# Substitutions in a nanobody against a DUF2922 protein

The target, a DUF2922 domain-containing protein from Negativicoccus succinicivorans: MKTLQMIFTAGSTTGTLSLREPKDGLTLAAVQAVAQKIATDGVFADVNGKYSEFVKAQMIERTVTELA

The starting binder, a 123-residue nanobody (VHH): QVQLVESGGGLVQAGGSLRLSCAASGSSFYILGAGWYRQAPGKERELVAAIDAGGGTDYADSVKGRFTISRDNAKNTVYLQMNSLKPEDTAVYYCNFEVIEILGRSLEYYDYWGKGTPVTVSS

The two are predicted to dock like this:
Amino acid sequence: MKTLQMIFTAGSTTGTLSLREPKDGLTLAAVQAVAQKIATDGVFADVNGKYSEFVKAQMIERTVTELA
Amino acid sequence: QVQLVESGGGLVQAGGSLRLSCAASGSSFYILGAGWYRQAPGKERELVAAIDAGGGTDYADSVKGRFTISRDNAKNTVYLQMNSLKPEDTAVYYCNFEVIEILGRSLEYYDYWGKGTPVTVSS
């Protein structure tokens, strides 16, 4: 299972927006363009503050192997 | 929650031009990418042109130099300018939008397809 994480500044710390199962072939340029618009629109916040600036994007892949 | 409206197809003589458009409407979404695919009878659907949110474009070899994809971000609309049309371009053209939707406090990834726009190029 792959998860795209978009990391933003939130006050004096950071906040994360996650997308499950993004398509293959997403580019940083495309993700950054969307994340920057999300930050500019000011549509997300948590207890620490608004998600005001895009910091980075990362892909996390989780694999589960059952012990036999 | 996103609806796609396609337009601009029809019948045209070889050597002619058409411009396809596809507008995405809805609330609380962001476009990661958009594109046009086509399917002729008896063939598999193939990519024609794509454009992503960063401005990167991709074209099938068979249409390079003749077709141009573009977007209007204010209207959430993608366009395919098709010049120098050939009978081989005859197909149903489908627009595709890859979006992130805001659902309350979460984001969801969705892949939306248009209903298809017939294009016929006569010799």
């Amino acid at each position: 299972m792959k998860t795209l994480q978009m990391i933003f500044t939130a006050g004096s710390t950071t906040g994360t927006l996650s997308l499950r199962e993004p398509k293959d072939g997403l580019t940083l340029a495309a993700v950054q363009a969307v994340a920057q618009k999300i930050a500019t629109d000011g549509v997300f916040a948590d207890v620490n503050g608004k998600y005001s600036e895009f910091v980075k994007a990362q892909m996390i892949e989780r694999t589960v192997t059952e012990l036999a | 929650q996103v609806q796609l409206v396609e337009s601009g197809g029809g019948l045209v003589q070889a050597g002619g031009s058409l411009r396809l458009s596809c507008a995405a409407s809805g609330s609380s979404f962001y476009i990661l990418g958009a594109g046009w695919y086509r399917q002729a009878p008896g063939k598999e659907r193939e990519l024609v042109a794509a454009i992503d949110a960063g401005g990167g474009t991709d074209y099938a070899d068979s249409v390079k130099g003749r077709f141009t994809i573009s977007r209007d971000n204010a209207k959430n609309t993608v366009y395919l300018q098709m010049n120098s049309l050939k009978p081989e371009d005859t197909a149903v053209y489908y627009c595709n939008f890859e979006v992130i939707e805001i659902l309350g406090r979460s984001l969801e990834y969705y892949d939306y397809w248009g209903k298809g726009t017939p294009v016929t190029v006569s010799s």

The site spans a target helix bearing Ala30, Val34, Lys37, Ile38 and Asp41, a strand from Thr16 to Arg20 with Met6 nearby, and loops carrying Lys23, Leu26, Phe44, Asp46 and Tyr51. The binder's CDR1 and CDR2 loops face the helix, while CDR3 reaches the strand and target Phe44. Numbering is sequential along each chain and follows no antibody scheme.

All structures and binding outcomes here are computed, and none has been checked by experiment. Each variant is compared with its parent, the best design so far.

## Variant 1: L32Y, E98M, G104S, S106V

Binder Leu32 rests against target Leu26 and Val34, Glu98 forms a salt bridge with target Lys23, and Gly104 and Ser106 graze target Phe44.

The variant is predicted to bind worse, so the parent stays. Tyr32 keeps target Leu26 but loses Val34, and the other new residues make no lasting contact. Binder Tyr109 now reaches target Leu26, apparently too little to offset the lost packing and charge pair.

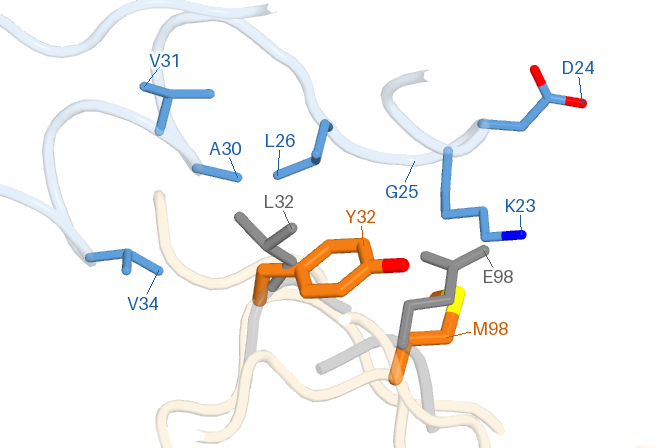
L32Y and E98M near target Lys23, Leu26 and Val34, with old side chains gray, new ones orange and target residues blue. Throughout, dashed lines are the polar contacts of just the one model drawn; the description keeps to bonds found in a majority of the models.

## Variant 2: Y30K, L32V, E98D

Binder Tyr30 lies across target Val34, Lys37 and Ile38 and hydrogen-bonds to Asp41. Binder Leu32 covers target Leu26 and Val34, and Glu98 pairs with target Lys23.

Relative to the parent, predicted affinity is sharply lowered, and the variant is dropped. No reliable binding arrangement emerges. Trading a ring for a charge on a largely nonpolar surface, while shortening other contacting side chains, plausibly removes too much packing.

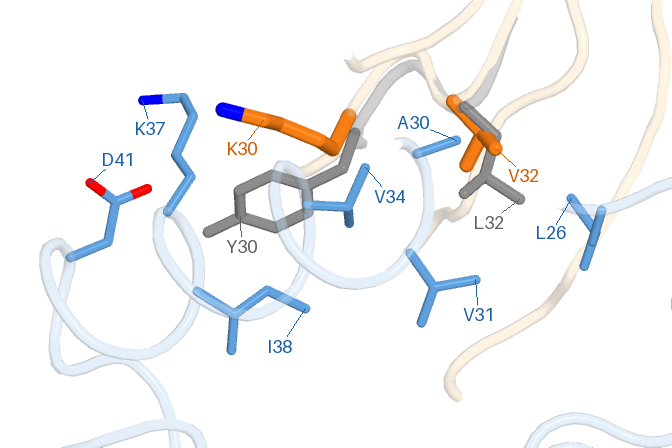
Y30K and L32V, overlaid on the parent's pose, near target Leu26, Val34, Ile38 and Asp41.

## Variant 3: D52I, I102D, E108D, Y109H

Binder Asp52 touches target Ala30 and hydrogen-bonds to Thr27, while binder Ile102 meets target Phe44. Glu108 and Tyr109 skim target Leu19, with the tyrosine also brushing Arg20, Glu21 and Lys23.

The computed effect on binding is strongly unfavorable, and the parent is kept. The variant cannot be placed with confidence. A carboxylate beside target Phe44 is one suspect, since charges are costly to remove from water.

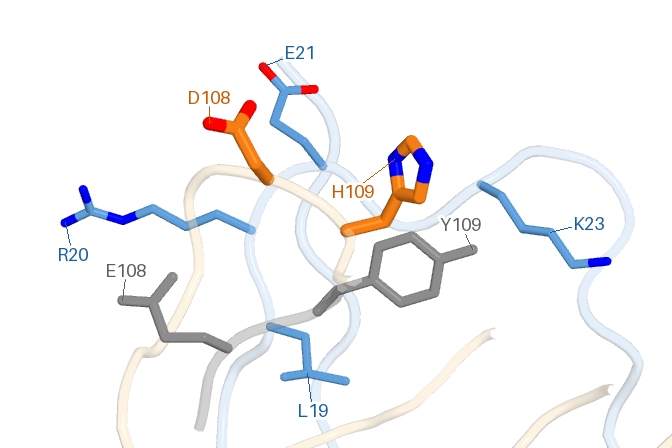
Y109H and E108D, overlaid on the parent's pose, near target Leu19, Arg20, Glu21 and Lys23.

## Variant 4: Y109E

Binder Tyr109 makes only glancing contact with target Leu19, Arg20, Glu21 and Lys23.

When Y109E goes into the binder, predicted affinity rises, and this variant becomes the parent. Glu109 settles against target Leu19 and Lys23 and hydrogen-bonds to the Lys23 backbone. Its negative charge may also suit the lysine.

Binder Ile102 gains target Ile38, and binder Leu107 exchanges target Phe44 for Met6 and a backbone hydrogen bond with Ser18. Binder Glu98 and Ile100 lose their packing against target Lys23 and Leu19, respectively. The benefit probably involves a reseating of CDR3 along the strand.

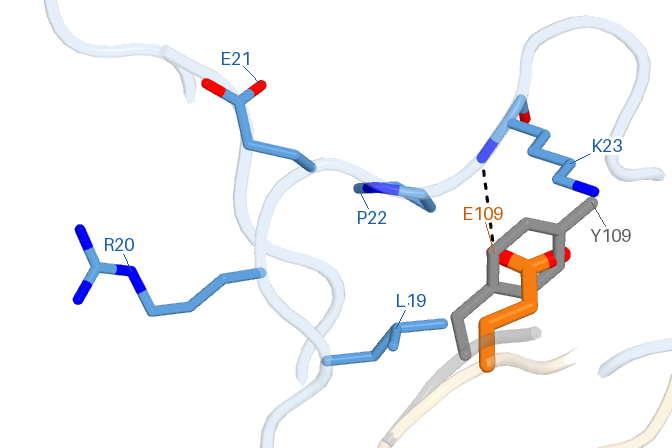
Y109E beside target Leu19 through Lys23.

## Variant 5: Y30G, I31D, L32N, D52V

Binder Tyr30 covers the target helix and bonds to its Asp41. Ile31 grazes target Val34, Leu32 meets target Leu26 and Val34, and Asp52 touches target Ala30.

In the modelled complex, this is a severely affinity-reducing change, and it is discarded. No dependable pose remains. Glycine removes the ring, while aspartate and asparagine are polar, so CDR1 probably loses the hydrophobic face it offers the helix.

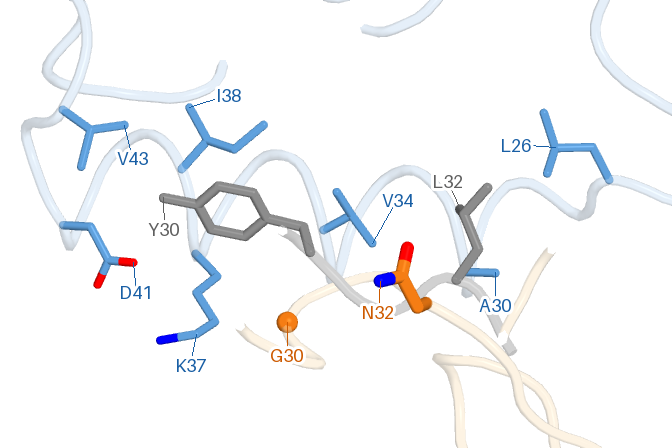
Y30G and L32N, overlaid on the parent's pose, near target Leu26, Val34, Lys37 and Asp41.

## Variant 6: I102R, G104D, R105L, L107F

Binder Ile102 contacts target Ile38 and Phe44, a ring that binder Arg105 also meets and Gly104 brushes. Leu107 nestles among target Met6, Leu17, Ser18 and Leu19.

Binding is predicted to be greatly weakened, so the parent stands. Arg102 keeps only target Phe44, and Asp104 and Leu105 disengage. Phe107 reaches target Met6, Leu17 and Phe44 but lacks the backbone bond to Ser18. Although binder Ile100 regains target Leu19, the bulkier residues may push CDR3 out of line with the strand.

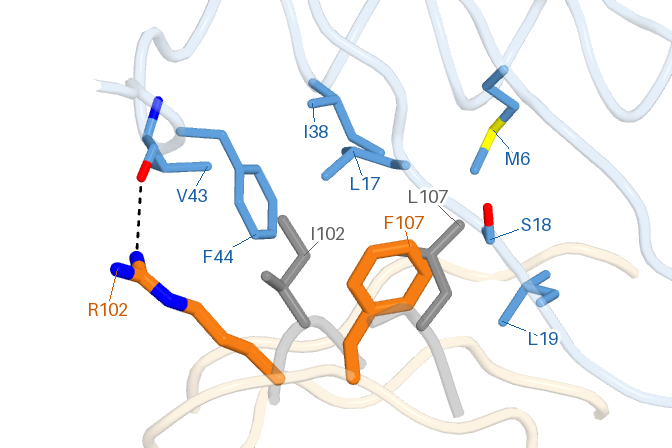
L107F and I102R near target Met6, Leu17, Ser18, Ile38 and Phe44.

## Variant 7: R105H

Binder Arg105 leans against target Phe44.

The R105H variant is predicted to bind far worse and is set aside. Its position on the target is uncertain. Histidine is shorter than arginine and usually neutral, so this parent may need the reach or the charge, but the Phe44 contact alone hardly explains so large a loss.

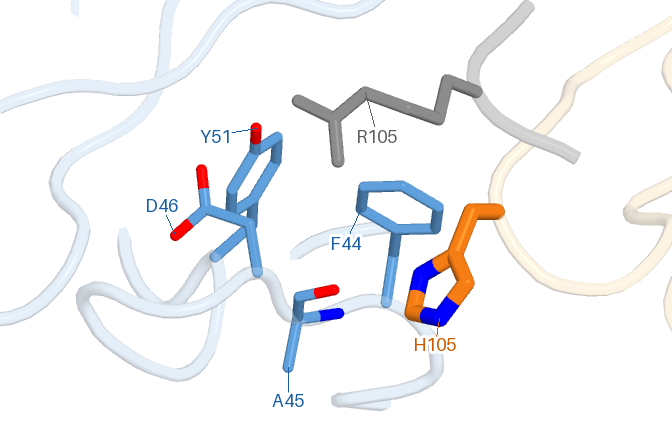
R105H, overlaid on the parent's pose, near target Phe44, Asp46 and Tyr51.

## Variant 8: G54A, L103R, S106E

Binder Gly54 skims target Ala29, Ala30 and Ala33. Leu103 has no stable partner, and Ser106 just reaches target Ser18.

Relative to the parent, predicted affinity is raised, and all three substitutions carry forward. The Ala54 methyl group meets target Ala29, Glu106 forms a salt bridge with target Arg20, and Arg103 stays free. Binder Tyr30 also gains target Val43. Either the closer helix packing or the charge pair could help, but their shares cannot be separated.

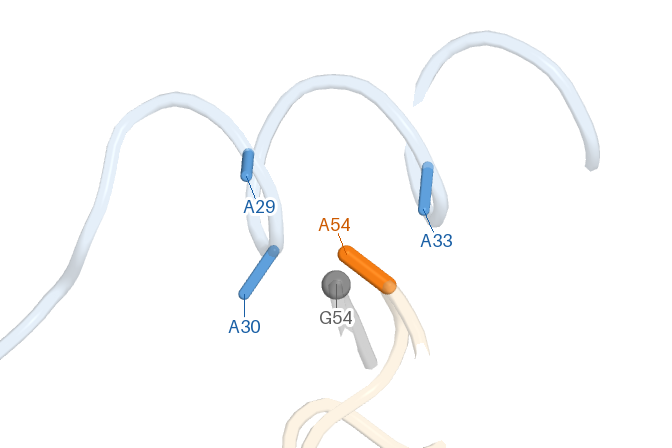
G54A beside target Ala29, Ala30 and Ala33.

## Variant 9: Y30S, I100Y, I102L, D111W

Binder Tyr30 spans the target helix and Val43, Ile100 touches target Val34, Ile102 meets target Ile38 and Phe44, and Asp111 forms a salt bridge with target Lys23.

The predicted effect on binding is highly unfavorable, and the parent remains. No trustworthy pose is found. Losing the ring at position 30 and the charge at 111, while adding large aromatics, offers several possible causes.

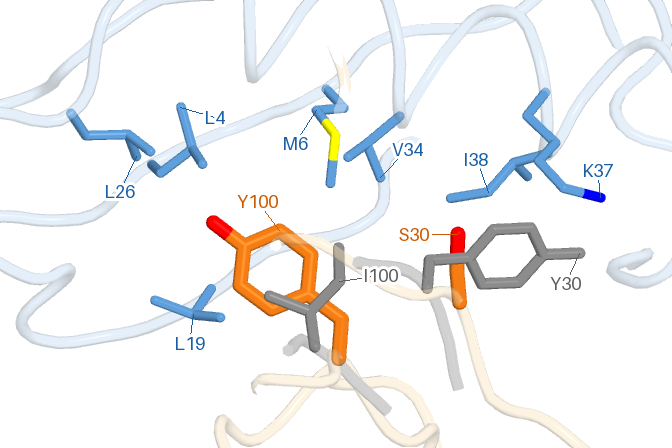
Y30S and I100Y near target Met6, Leu19, Val34, Lys37 and Ile38.

## Variant 10: D52V, A54M, I102M, R105L

Binder Asp52 and Ala54 sit against target Ala30 and Ala29, and Ile102 against target Ile38 and Phe44. In this parent, binder Arg105 touches target Phe44, forms a salt bridge with Asp46, and hydrogen-bonds to Tyr51 and, backbone to backbone, Ser18.

With these substitutions, expected affinity falls steeply, and none is retained. The complex is too uncertain to read. Leucine cannot supply arginine's polar side-chain bonds, and Met54 may crowd the helix.

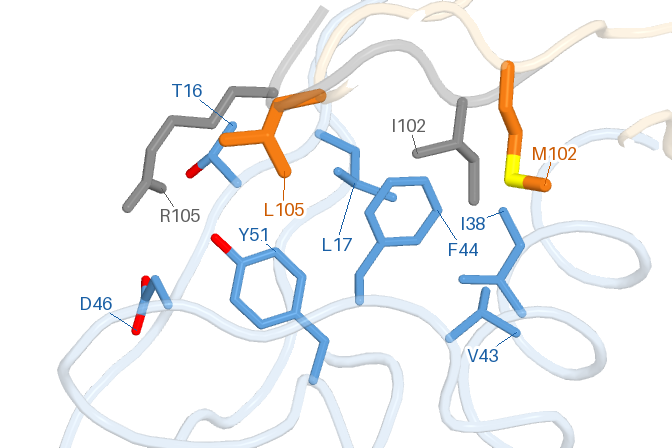
R105L and I102M near target Ile38, Phe44, Asp46 and Tyr51.

## Variant 11: D52F, L107S, E109V

Binder Asp52 touches target Ala30. Leu107 and Glu109 both contact target Leu19 and bond to the backbones of target Ser18 and Lys23, respectively.

The change is computed to be strongly affinity-reducing and is not kept. The variant finds no convincing placement. Serine lacks leucine's nonpolar bulk and valine's side chain cannot hydrogen-bond, so the hold on the strand may fail. Phe52 could also be too large.

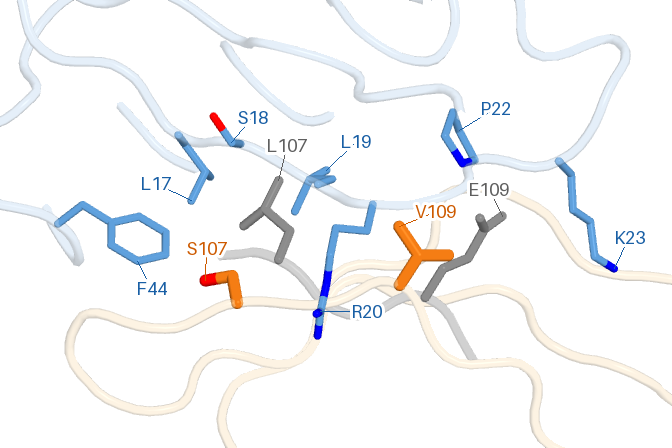
L107S and E109V near target Leu17, Ser18, Leu19 and Lys23.

## Variant 12: A34E

Binder Ala34, in CDR1, has no persistent contact with the target.

Predicted binding is essentially unchanged, and the parent stays. Glu34 likewise finds no partner on the target, which probably explains why its size and charge are tolerated.

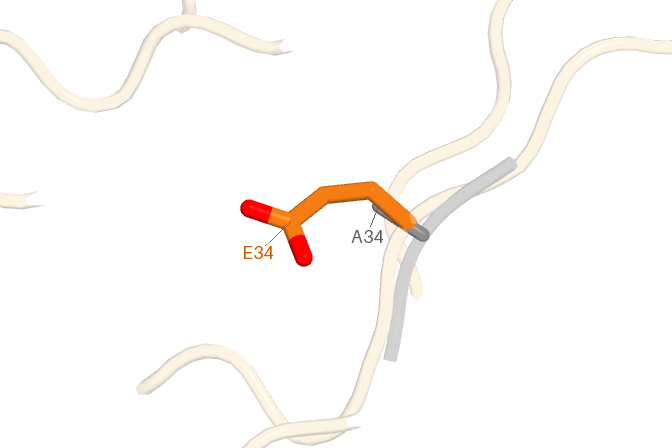
A34E, with no target residue near enough to draw.

## Variant 13: L107Y

Binder Leu107 fits among target Met6, Leu17 and Leu19, pairing its backbone with that of Ser18.

The L107Y variant is expected to bind worse and is dropped. Tyr107 touches target Leu17, Ser18 and Phe44 and still bonds to the Ser18 backbone, but leaves Met6 and Leu19. Binder Ile100 picks up target Leu19, while Arg105 loses its bonds to target Ser18, Asp46 and Tyr51. The ring seems to fit poorly and disturb its neighbors.

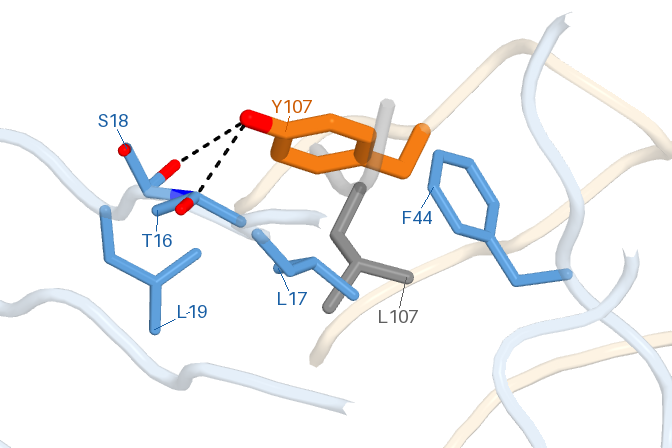
L107Y, with the parent overlaid on the variant's pose, near target Leu17, Ser18, Leu19 and Phe44.

## Variant 14: E106W

Binder Glu106 forms a salt bridge with target Arg20.

Predicted affinity is neither appreciably raised nor lowered, so Glu106 stays. Trp106 lies against target Ser18 and Arg20. Its broad ring may compensate for the lost charge pair, or that pair may contribute little.

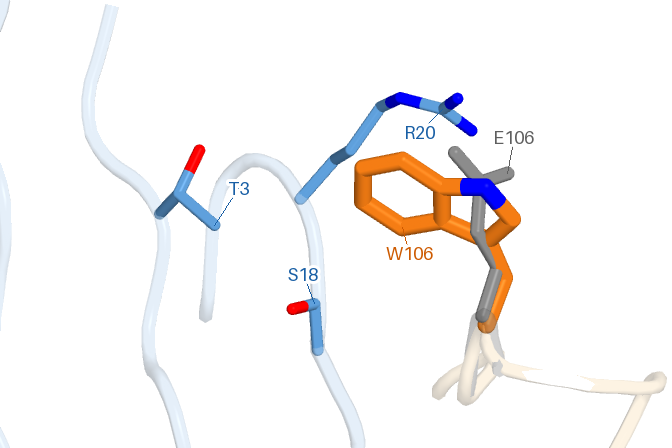
E106W near target Thr3, Ser18 and Arg20.

## Variant 15: S28G, A34E, I100L, R105H

Binder Ser28 and Ala34 make no lasting contact. Ile100 touches target Val34, and Arg105 engages target Ser18, Phe44, Asp46 and Tyr51.

The computed effect on binding is favorable, and this variant becomes the parent. Leu100 turns to target Leu19, while Gly28 and Glu34 remain uninvolved. His105 keeps the target Ser18 backbone bond and Phe44 contact, and hydrogen-bonds to Asp46 and Tyr51.

R105H alone is very damaging in variant 7, so its effect evidently depends on context. The substitutions from variant 8, or those accompanying it here, may position the loop so that histidine can reach. No single substitution can take the credit.

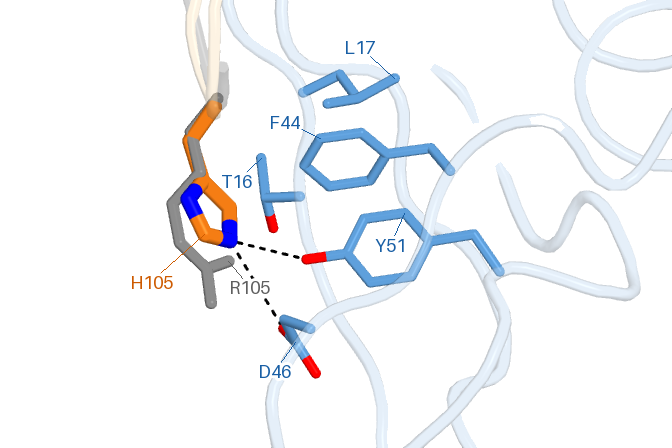
R105H near target Leu17, Phe44, Asp46 and Tyr51.

## Variant 16: G104E

Binder Gly104 lightly brushes target Leu17 and Phe44.

When glutamate replaces it, predicted affinity falls, and glycine is kept. Glu104 makes the same faint contacts, so these do not explain the loss. The loop may need a backbone shape that glycine adopts more easily.

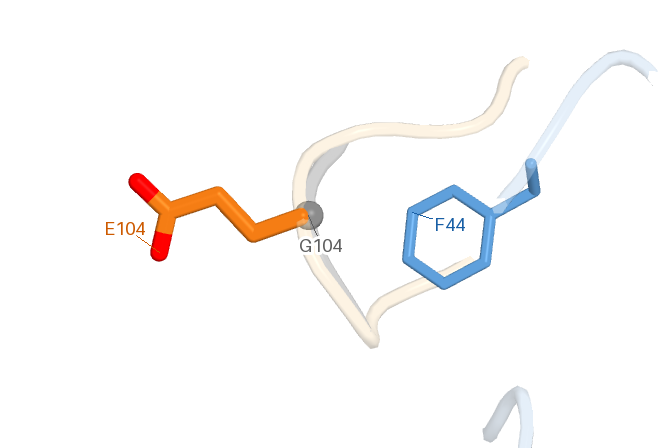
G104E beside target Phe44.

## Variant 17: E34M, H105R, E106S, E108D

Binder His105 bonds to target Ser18, Asp46 and Tyr51 and touches Phe44. Binder Glu34 is free, Glu106 now only grazes target Ser18 and Arg20, and Glu108 skims target Leu19.

The modelled change is affinity-reducing, so the parent stands. Arg105 keeps the target Ser18 bond and touches Asp46, but lacks histidine's side-chain hydrogen bonds and Phe44 contact. The other new residues make faint contact at most. Position 105 is thus a likely, though unisolated, cause.

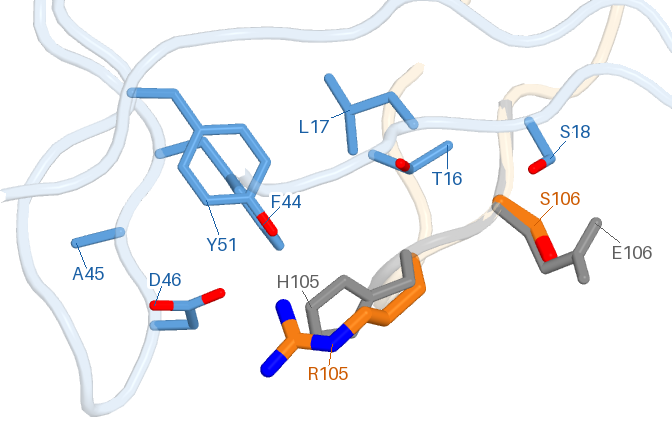
H105R and E106S near target Ser18, Phe44, Asp46 and Tyr51.

## Variant 18: I102T

Binder Ile102 sits in a hydrophobic cluster with target Leu17, Ile38 and Phe44.

Predicted binding is weakened relative to the parent, and isoleucine stays. Thr102 retains only target Phe44. Binder His105 leaves that ring for target Leu17, Tyr51 and a bond to the Ala45 backbone, and binder Tyr30 loses target Val43. Threonine is branched like isoleucine but probably too small and polar for this cluster.

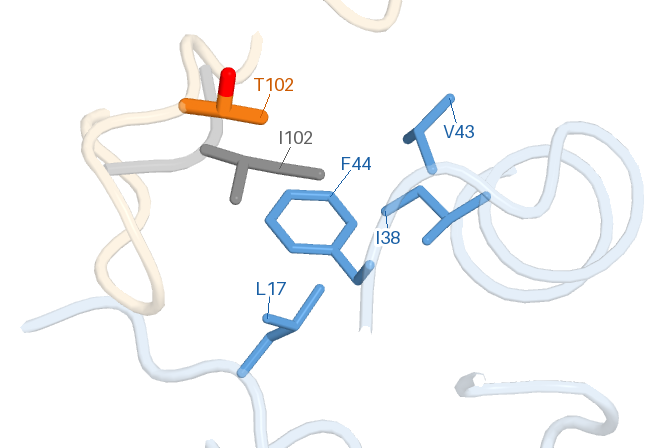
I102T near target Leu17, Ile38, Val43 and Phe44.

## The design with S28G, A34E, G54A, I100L, L103R, R105H, S106E and Y109E

The best design overall is variant 15: QVQLVESGGGLVQAGGSLRLSCAASGSGFYILGEGWYRQAPGKERELVAAIDAAGGTDYADSVKGRFTISRDNAKNTVYLQMNSLKPEDTAVYYCNFEVLEIRGHELEEYDYWGKGTPVTVSS

It combines the substitutions of variants 4, 8 and 15 and is predicted to bind far better than the start, with moderate confidence in the modelled interface.

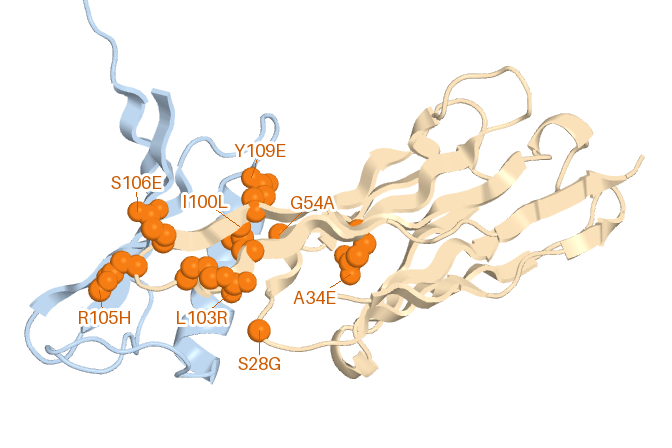
The whole final complex, with the target pale blue, the binder pale orange and side chains that differ from the start as orange spheres.

## What this target wants from a binder

Along the target helix, the predictions favor nonpolar cover. Binder Tyr30 supplies a ring over target Val34, Lys37 and Ile38 plus a hydrogen bond to Asp41. Leu32 bridges target Leu26 and Val34, and compact residues at binder positions 52 to 54 meet target Ala29 and Ala30. These preferences rest on contacts and combined substitutions only.

In CDR3, they favor aliphatic side chains: Ile102 among target Leu17, Ile38 and Phe44, and Leu107 among target Met6, Leu17 and Leu19, with binder Leu100 alongside. Polar bonds surround this core. The backbones of binder residues 105 and 107 pair with target Ser18, acidic Glu109 and Asp111 engage target Lys23, and position 105 bonds to target Asp46 and Tyr51, through histidine or arginine depending on the surrounding sequence.

Binder positions 34 and 106 appear tolerant. The predictions disfavor a polar residue at 102, an aromatic ring at 107, replacing Gly104, and stripping CDR1 of its hydrophobic side chains.